# Mutating a minibinder against a putative gamma-glutamylcyclotransferase

The target is a putative gamma-glutamylcyclotransferase from a Hydrogenedentes bacterium.

Target sequence: MNHLVFAYGTLLISGVQEAVLGRAIPGRPDRLRGYRKTTLQDGTDSFPNLAPEADGRVDGRVIEVTQDELNRIDMYEGDLYARHRVTLESGTEAWVYYS

Starting binder sequence: GRIRRLELPPSDESMRALRRVVHRSPSPASLKLLRDFMRGKTVLEVTDEVSPENVEILKRAAAAQ

Computed backbone of the complex, before any changes:
């Protein structure tokens, strides 16, 4: 069983994908409505995050991953983010990570 | 070049430190550290290509555990 993940942050970087998943997955462009990109503070650094916003939109890419790969993304995102179910602008249902 | 060996336990704190290093510098060297860690290595080889600041991030995480 494969899963769809909407990437909008560091997981978009092919080198990160190769390190985390063992391969690069270009995916396809899509958009998440009802959110805007924000930042999450972790110590003195900030990371990409999302916040609800009625007229908001976030550009990103959908990647198709195996269950094992999804588990590795969970490990990479760690305890700062949670996985949420969303319907993208295309109608595609996908996982997305935000706090 | 010089290679440092750094023991980095398989913990959330270690992953946060590596994520921070990769975020600051998504270089081949930092990505290799992340890759090795994700594959289960607990002793990482840190080369001179990793900046002193990023080495300190990893060392602080290792020392805190």
């Amino acid at each position: 069983m494969n899963h769809l993940v909407f990437a909008y942050g560091t997981l978009l970087i092919s080198g990160v994908q190769e390190a985390v998943l063992g391969r690069a997955i270009p995916g396809r462009p899509d958009r998440l409505r009802g959110y805007r990109k924000t930042t999450l503070q972790d110590g003195t650094d900030s990371f990409p995050n999302l916040a609800p916003e009625a007229d908001g939109r976030v550009d990103g890419r959908v990647i198709e991953v195996t269950q094992d790969e999804l588990n590795r993304i969970d490990m990479y995102e760690g305890d700062l983010y949670a996985r949420h179910r969303v319907t993208l602008e295309s109608g595609t249902e996908a996982w997305v990570y935000y706090s | 070049g010089r290679i440092r060996r750094l023991e980095l336990p398989p913990s959330d704190e270690s992953m946060r430190a590596l994520r921070r290093v990769v975020h600051r510098s998504p270089s081949p060297a930092s990505l290799k550290l992340l890759r090795d860690f994700m594959r289960g290595k607990t002793v990482l080889e840190v080369t001179d290509e990793v900046s002193p600041e990023n080495v300190e991030i990893l060392k602080r995480a290792a020392a805190a555990q």

All structures and binding outcomes here are computed, and none has been tested by experiment.

## Step 1: R16K + H23R

In the binder's first helix, R16 forms a salt bridge with target D42 and lies against L80, while H23 touches target F47 and hydrogen-bonds to the S46 backbone. What does R16K + H23R do?

Predicted affinity is much lower, and the starting design remains the parent sequence. No reliable complex emerges, so the contacts cannot show which mutation is responsible.

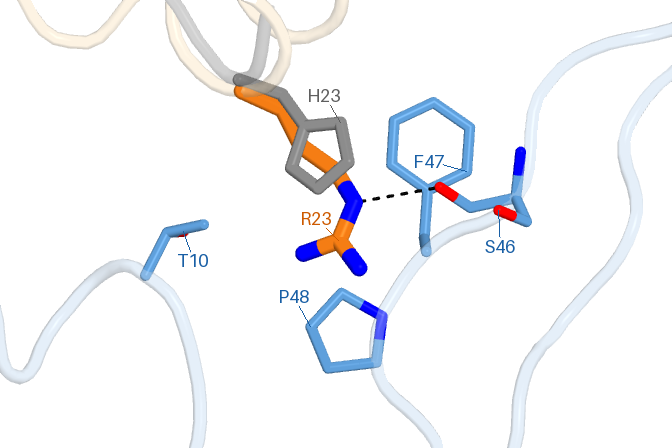
H23R near target T10, S46, F47 and P48, with the old side chain gray, the new one orange and target residues blue. The close-ups each come from a single predicted structure, whose polar contacts are dashed; the text goes by what most predictions agree on, which may be fewer bonds.

## Step 2: D12P + R20K + H23R

Binder D12 sits near the like-charged target D79, binder R20 pairs with target D45, and H23 meets target S46 and F47. How does D12P + R20K + H23R fare?

The combination is predicted to be beneficial and becomes the parent sequence. P12 rests against D79, probably relieving repulsion. K20 touches target D42, D45 and F47, now pairing with D42. R23 keeps the S46 hydrogen bond and extends to target P48, while binder F37 picks up target M75. No single mutation can be credited.

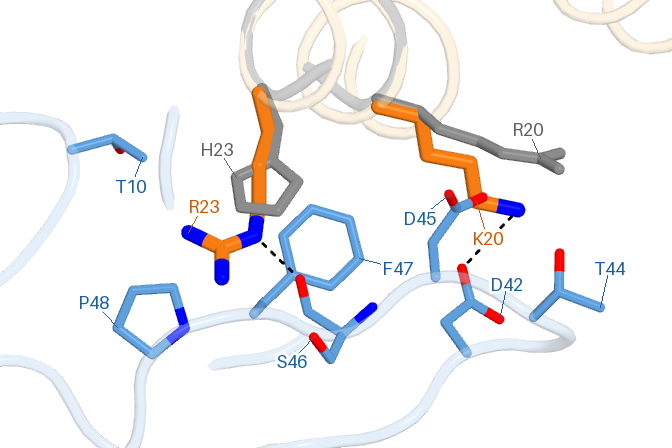
H23R and R20K beside target D42, D45, S46, F47 and P48.

## Step 3: R16K

Binder R16 now forms a salt bridge with target D79 and touches L80. What follows from R16K alone?

Predicted affinity falls sharply, so R16 stays. K16 still touches L80 but pairs with D42 instead of D79, and binder F37 loses target M75. Arginine's longer reach and broad guanidinium group may matter here, since positive charge alone is not enough. This mutation could also account for step 1.

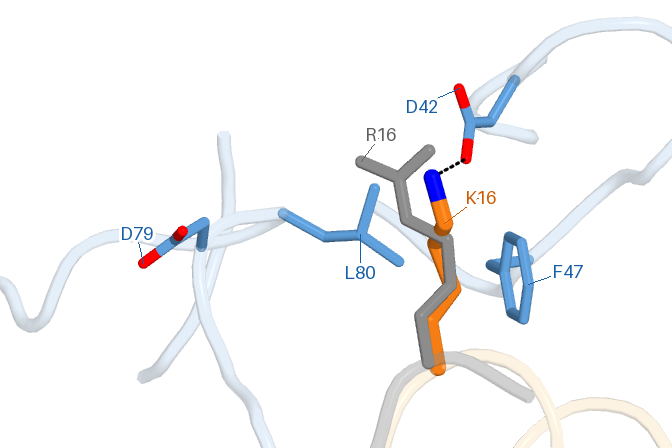
R16K among target D42, F47, D79 and L80.

## Step 4: R19K

Binder R19, also in the first helix, lies against target Y76 and hydrogen-bonds to its backbone. How does R19K compare?

Predicted affinity is higher, and K19 joins the parent sequence. It touches target F47 and Y76, hydrogen-bonds to the Y76 and E77 backbones, and forms a salt bridge with E77, although binder F37 loses target M75. Lysine's compact amine seems to fit these oxygens well. The same substitution can thus have opposite effects one helical turn apart.

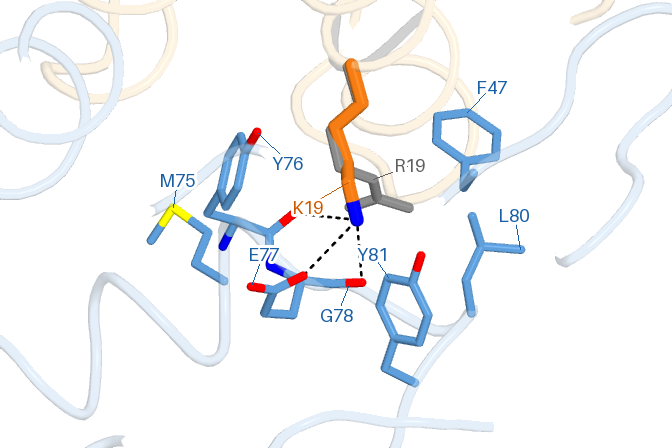
R19K near target F47, Y76, E77 and L80.

## Step 5: K19F + R24H

Binder K19 engages target F47, Y76 and E77, and binder R24 pairs with target D45. What is expected of K19F + R24H?

The pair is predicted to be strongly deleterious and is discarded. No dependable binding mode is found. Phenylalanine cannot make lysine's polar bonds, and histidine is mostly uncharged, so either mutation may weaken attraction to this acidic surface.

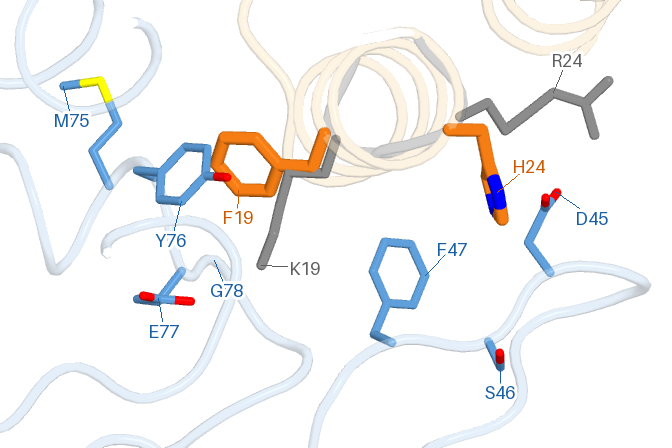
K19F and R24H, laid onto the earlier design's pose, near target D45, F47, Y76 and E77.

## Step 6: K19E + K20H

Binder K19 and K20 form salt bridges with target E77 and D42, respectively, and both touch F47. Where does K19E + K20H lead?

Predicted affinity is far lower, so both lysines remain. The complex cannot be modelled with confidence. Repulsion between binder E19 and target E77 is a plausible cause, though K20H may contribute.

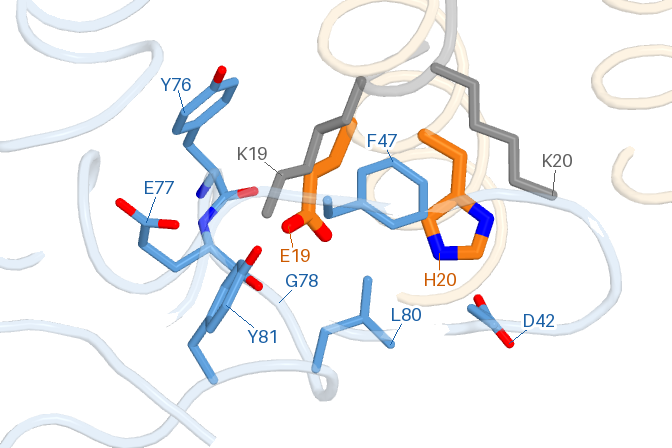
K19E and K20H near target D42, F47, Y76 and E77.

## Step 7: S25N

Binder S25 lies in a loop and has no persistent contact with the target. What effect does S25N have?

It is predicted to be neutral and is not kept. N25 also stays clear of the target, which probably explains the indifference.

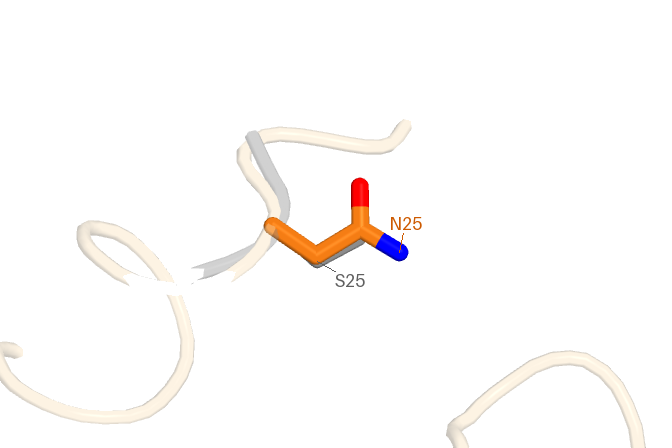
S25N, with no target residue close enough to be drawn.

## Step 8: L31F + R35A

In the binder's second helix, L31 touches target G15 and V16, and R35 touches target A19. What comes of L31F + R35A?

Predicted affinity rises, and both mutations enter the parent sequence. F31 adds target I13 to leucine's contacts, A35 still meets target A19, and binder V22 now touches target V16. The ring likely covers this nonpolar patch more fully, while alanine may suffice opposite A19. Their separate contributions are unknown.

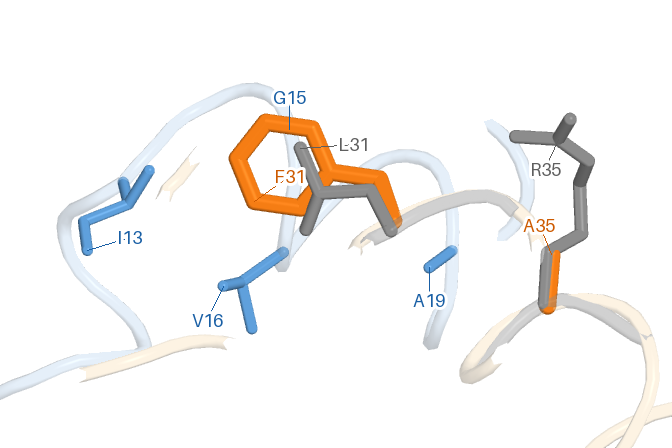
L31F and R35A against target I13, G15, V16 and A19.

## Step 9: R23E + F31I + A35K

Binder R23 touches target T10, F47 and P48 and hydrogen-bonds to the S46 backbone. Binder F31 covers target I13, G15 and V16, and A35 meets target A19. How does R23E + F31I + A35K perform?

The set is predicted to be deleterious and is dropped. E23 keeps its packing but loses the hydrogen bond, I31 misses target I13, and K35 still touches target A19. Binder P12, K19 and V22 also lose contacts. A missing hydrogen-bond donor and thinner nonpolar coverage could both matter.

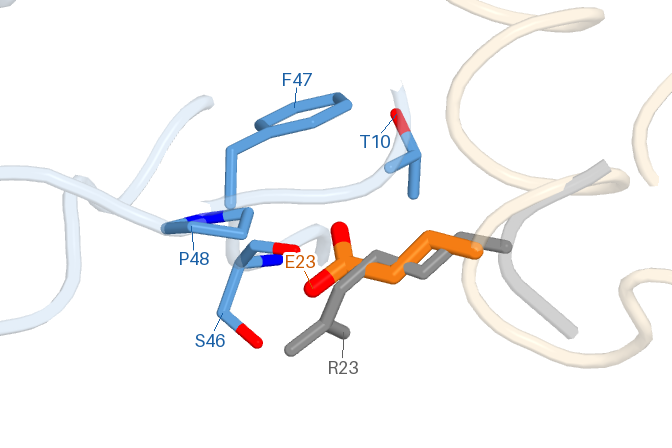
R23E beside target T10, S46, F47 and P48.

## Step 10: M38Y

Binder M38, in the second helix, nestles against target V20, R72 and M75. What happens with M38Y?

Predicted affinity is lower, so methionine stays. Y38 retains those contacts and adds hydrogen bonds to the target R72 and Y76 backbones. Binder R23 and F37 gain contacts too, while P12 loses target D79. The contacts do not readily explain the decline; perhaps a rigid ring fits less comfortably than flexible methionine.

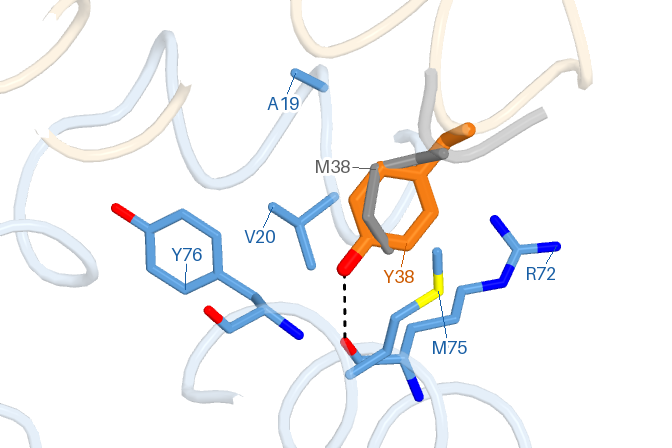
M38Y near target V20, R72, M75 and Y76.

## Step 11: R24K

Binder R24 forms a salt bridge with target D45. How does R24K affect binding?

Predicted affinity is about the same, and the parent sequence is unchanged. K24 preserves the salt bridge, and binder K20 now pairs with D45 too while losing its packing against D42. Either positive side chain appears adequate at position 24.

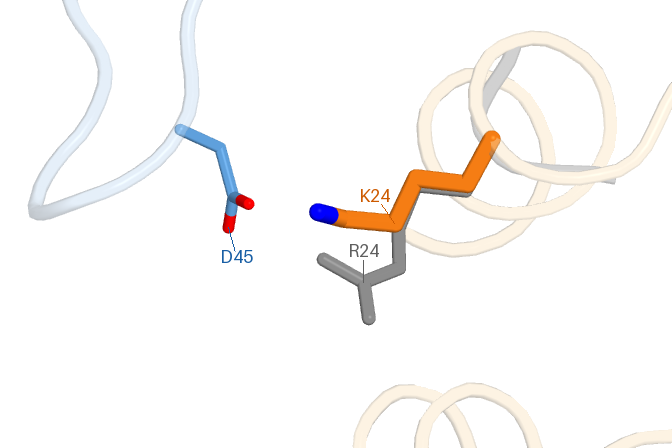
R24K beside target D45.

## Step 12: R23N + R60E

Binder R23 contacts target T10, S46, F47 and P48, whereas R60, in the third helix, makes no lasting target contact. What does R23N + R60E bring?

The pair is predicted to be neutral and is set aside. N23 gives up the packing but keeps the S46 backbone hydrogen bond, and E60 remains off the interface. Binder K19 and R24 gain hydrogen bonds to target Y76 and T44, while V22 loses target V16. Together with step 9, this suggests that donating a hydrogen bond matters more than bulk at position 23.

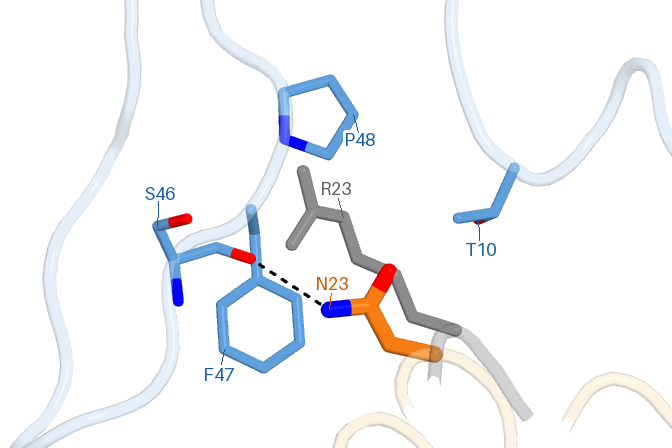
R23N near target T10, S46, F47 and P48.

## Step 13: K19I + L34F

Binder K19 touches target F47 and Y76 and bonds with E77. Binder L34 lies against target A19 and Y76. What is the result of K19I + L34F?

Predicted affinity drops steeply, and neither mutation is kept. The binder shifts: I19 touches only target Y76, and F34 trades Y76 for target V20. Binder R23 takes over the E77 salt bridge, but R16 loses target D42, and P12 and M15 lose their packing. Removing the amine, crowding position 34, or both may displace the helices.

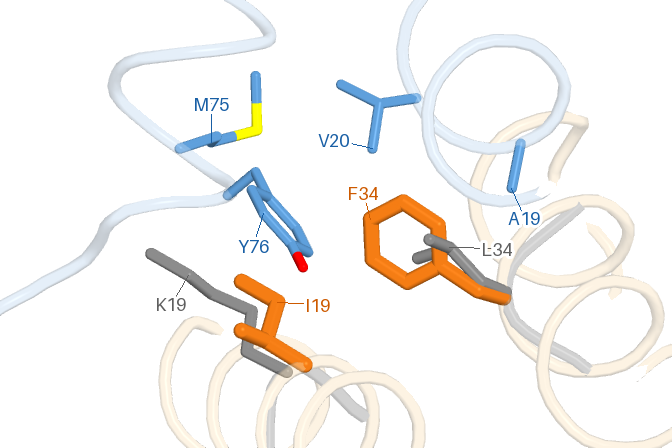
K19I and L34F near target A19, V20, M75 and Y76, with the old binder laid onto the new pose.

## Step 14: R16F + K20I + V22T

Binder R16 bridges target D42 and D79 and touches L80. Binder K20 pairs with D42 and touches D45 and F47, while V22 meets target V16. How does R16F + K20I + V22T turn out?

Predicted affinity is lower, and the parent sequence stands. F16 lies against target D42, F47 and L80, I20 touches only D45, and T22 has no stable contact. Losing the salt bridges may be costly, with the ring's packing perhaps compensating in part, but the mutations cannot be separated here.

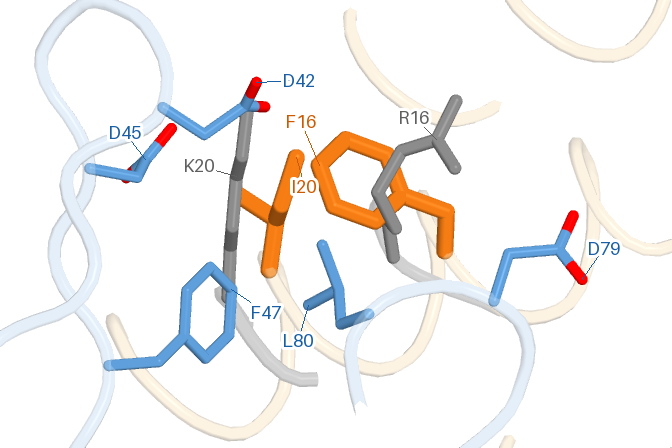
R16F and K20I among target D42, D45, F47, D79 and L80.

## Step 15: R16K + R24Y + L34Y

Binder R16 pairs with target D42 and D79, R24 pairs with target D45, and L34 touches target A19 and Y76. What does R16K + R24Y + L34Y yield?

This combination is predicted to be highly deleterious and is not adopted. It gives no trustworthy pose. R16K alone causes a large predicted loss in step 3, so little can be concluded about either tyrosine.

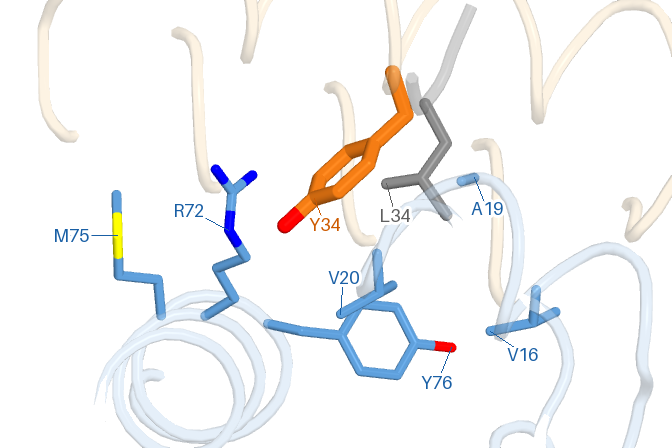
L34Y near target V16, A19, V20, M75 and Y76.

## Step 16: K19R + K20R + R23H

Binder K19 pairs with target E77, K20 pairs with target D42, and R23 contacts target T10, S46, F47 and P48. What happens when K19R + K20R + R23H restores the starting residues?

Predicted affinity barely changes, and the parent sequence is retained. R19 pairs with target D79 and hydrogen-bonds to the Y76 backbone, R20 pairs with D45, and H23 keeps the S46 hydrogen bond. Alternative partners apparently compensate, so the lysine advantage in step 4 may depend on its neighbours.

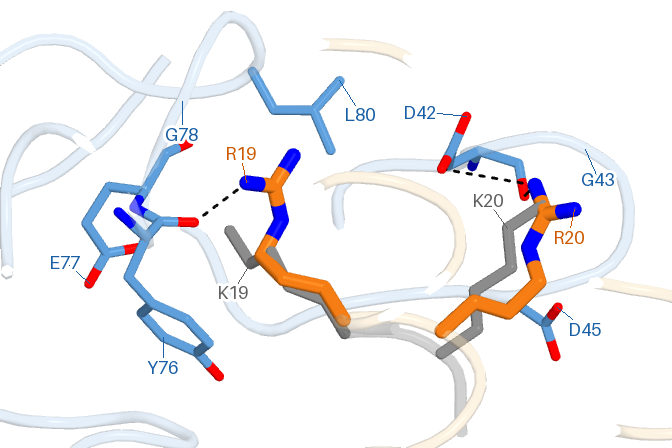
K19R and K20R near target D42, D45, Y76, E77 and L80.

## Step 17: K20I

Binder K20 touches target D42, D45 and F47, forming a salt bridge with D42. What does K20I do by itself?

It is predicted to be neutral and is not carried forward. I20 still touches D45 and F47 but loses D42, and binder K19 loses target F47. This salt bridge seems dispensable, which points to R16F or V22T, or the combination, as the cause of the decline in step 14.

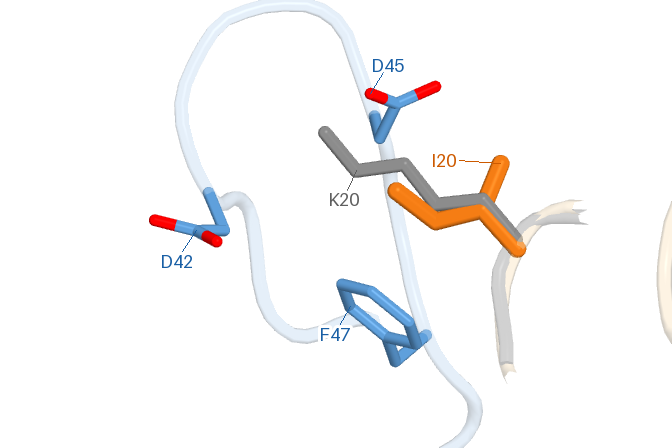
K20I beside target D42, D45 and F47.

## What the target wants from a binder

The best design comes from step 8 and carries D12P + R19K + R20K + H23R + L31F + R35A. Its interface is confidently modelled, and its predicted affinity is much higher than that of the starting design.

Final binder sequence: GRIRRLELPPSPESMRALKKVVRRSPSPASFKLLADFMRGKTVLEVTDEVSPENVEILKRAAAAQ

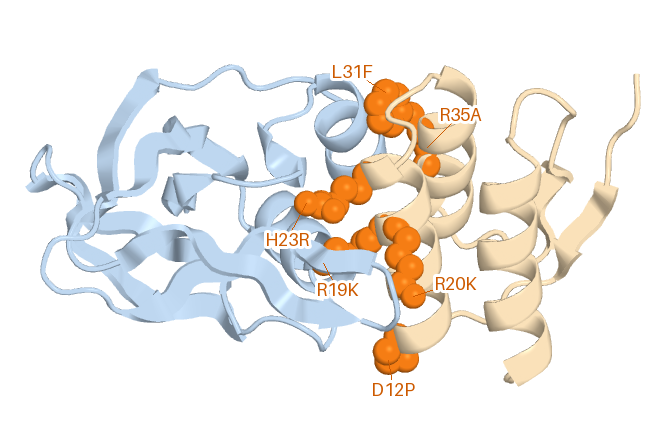
The final complex, with the target pale blue, the binder pale orange and side chains that differ from the start as orange spheres.

The predictions favor a positively charged first helix facing target D42, D45, E77 and D79. Binder position 16 prefers arginine. Position 19 does well with lysine, or arginine in some contexts, and position 24 accepts either. Position 23 appears to want a hydrogen-bond donor for the target S46 backbone, while position 20 tolerates isoleucine. Uncharged P12 seems to suit the spot beside target D79.

They also favor nonpolar coverage of target I13, G15, V16, A19, V20, M75 and Y76, supplied by binder M15 and V22 and by F31, L34, A35 and M38 in the second helix.

The clearest mutations to avoid are R16K and M38Y, each predicted to be deleterious alone. Acidic residues at binder positions 19 and 23, nonpolar residues at 19 and aromatic rings at 34 also look unfavorable, though each is seen only alongside other mutations.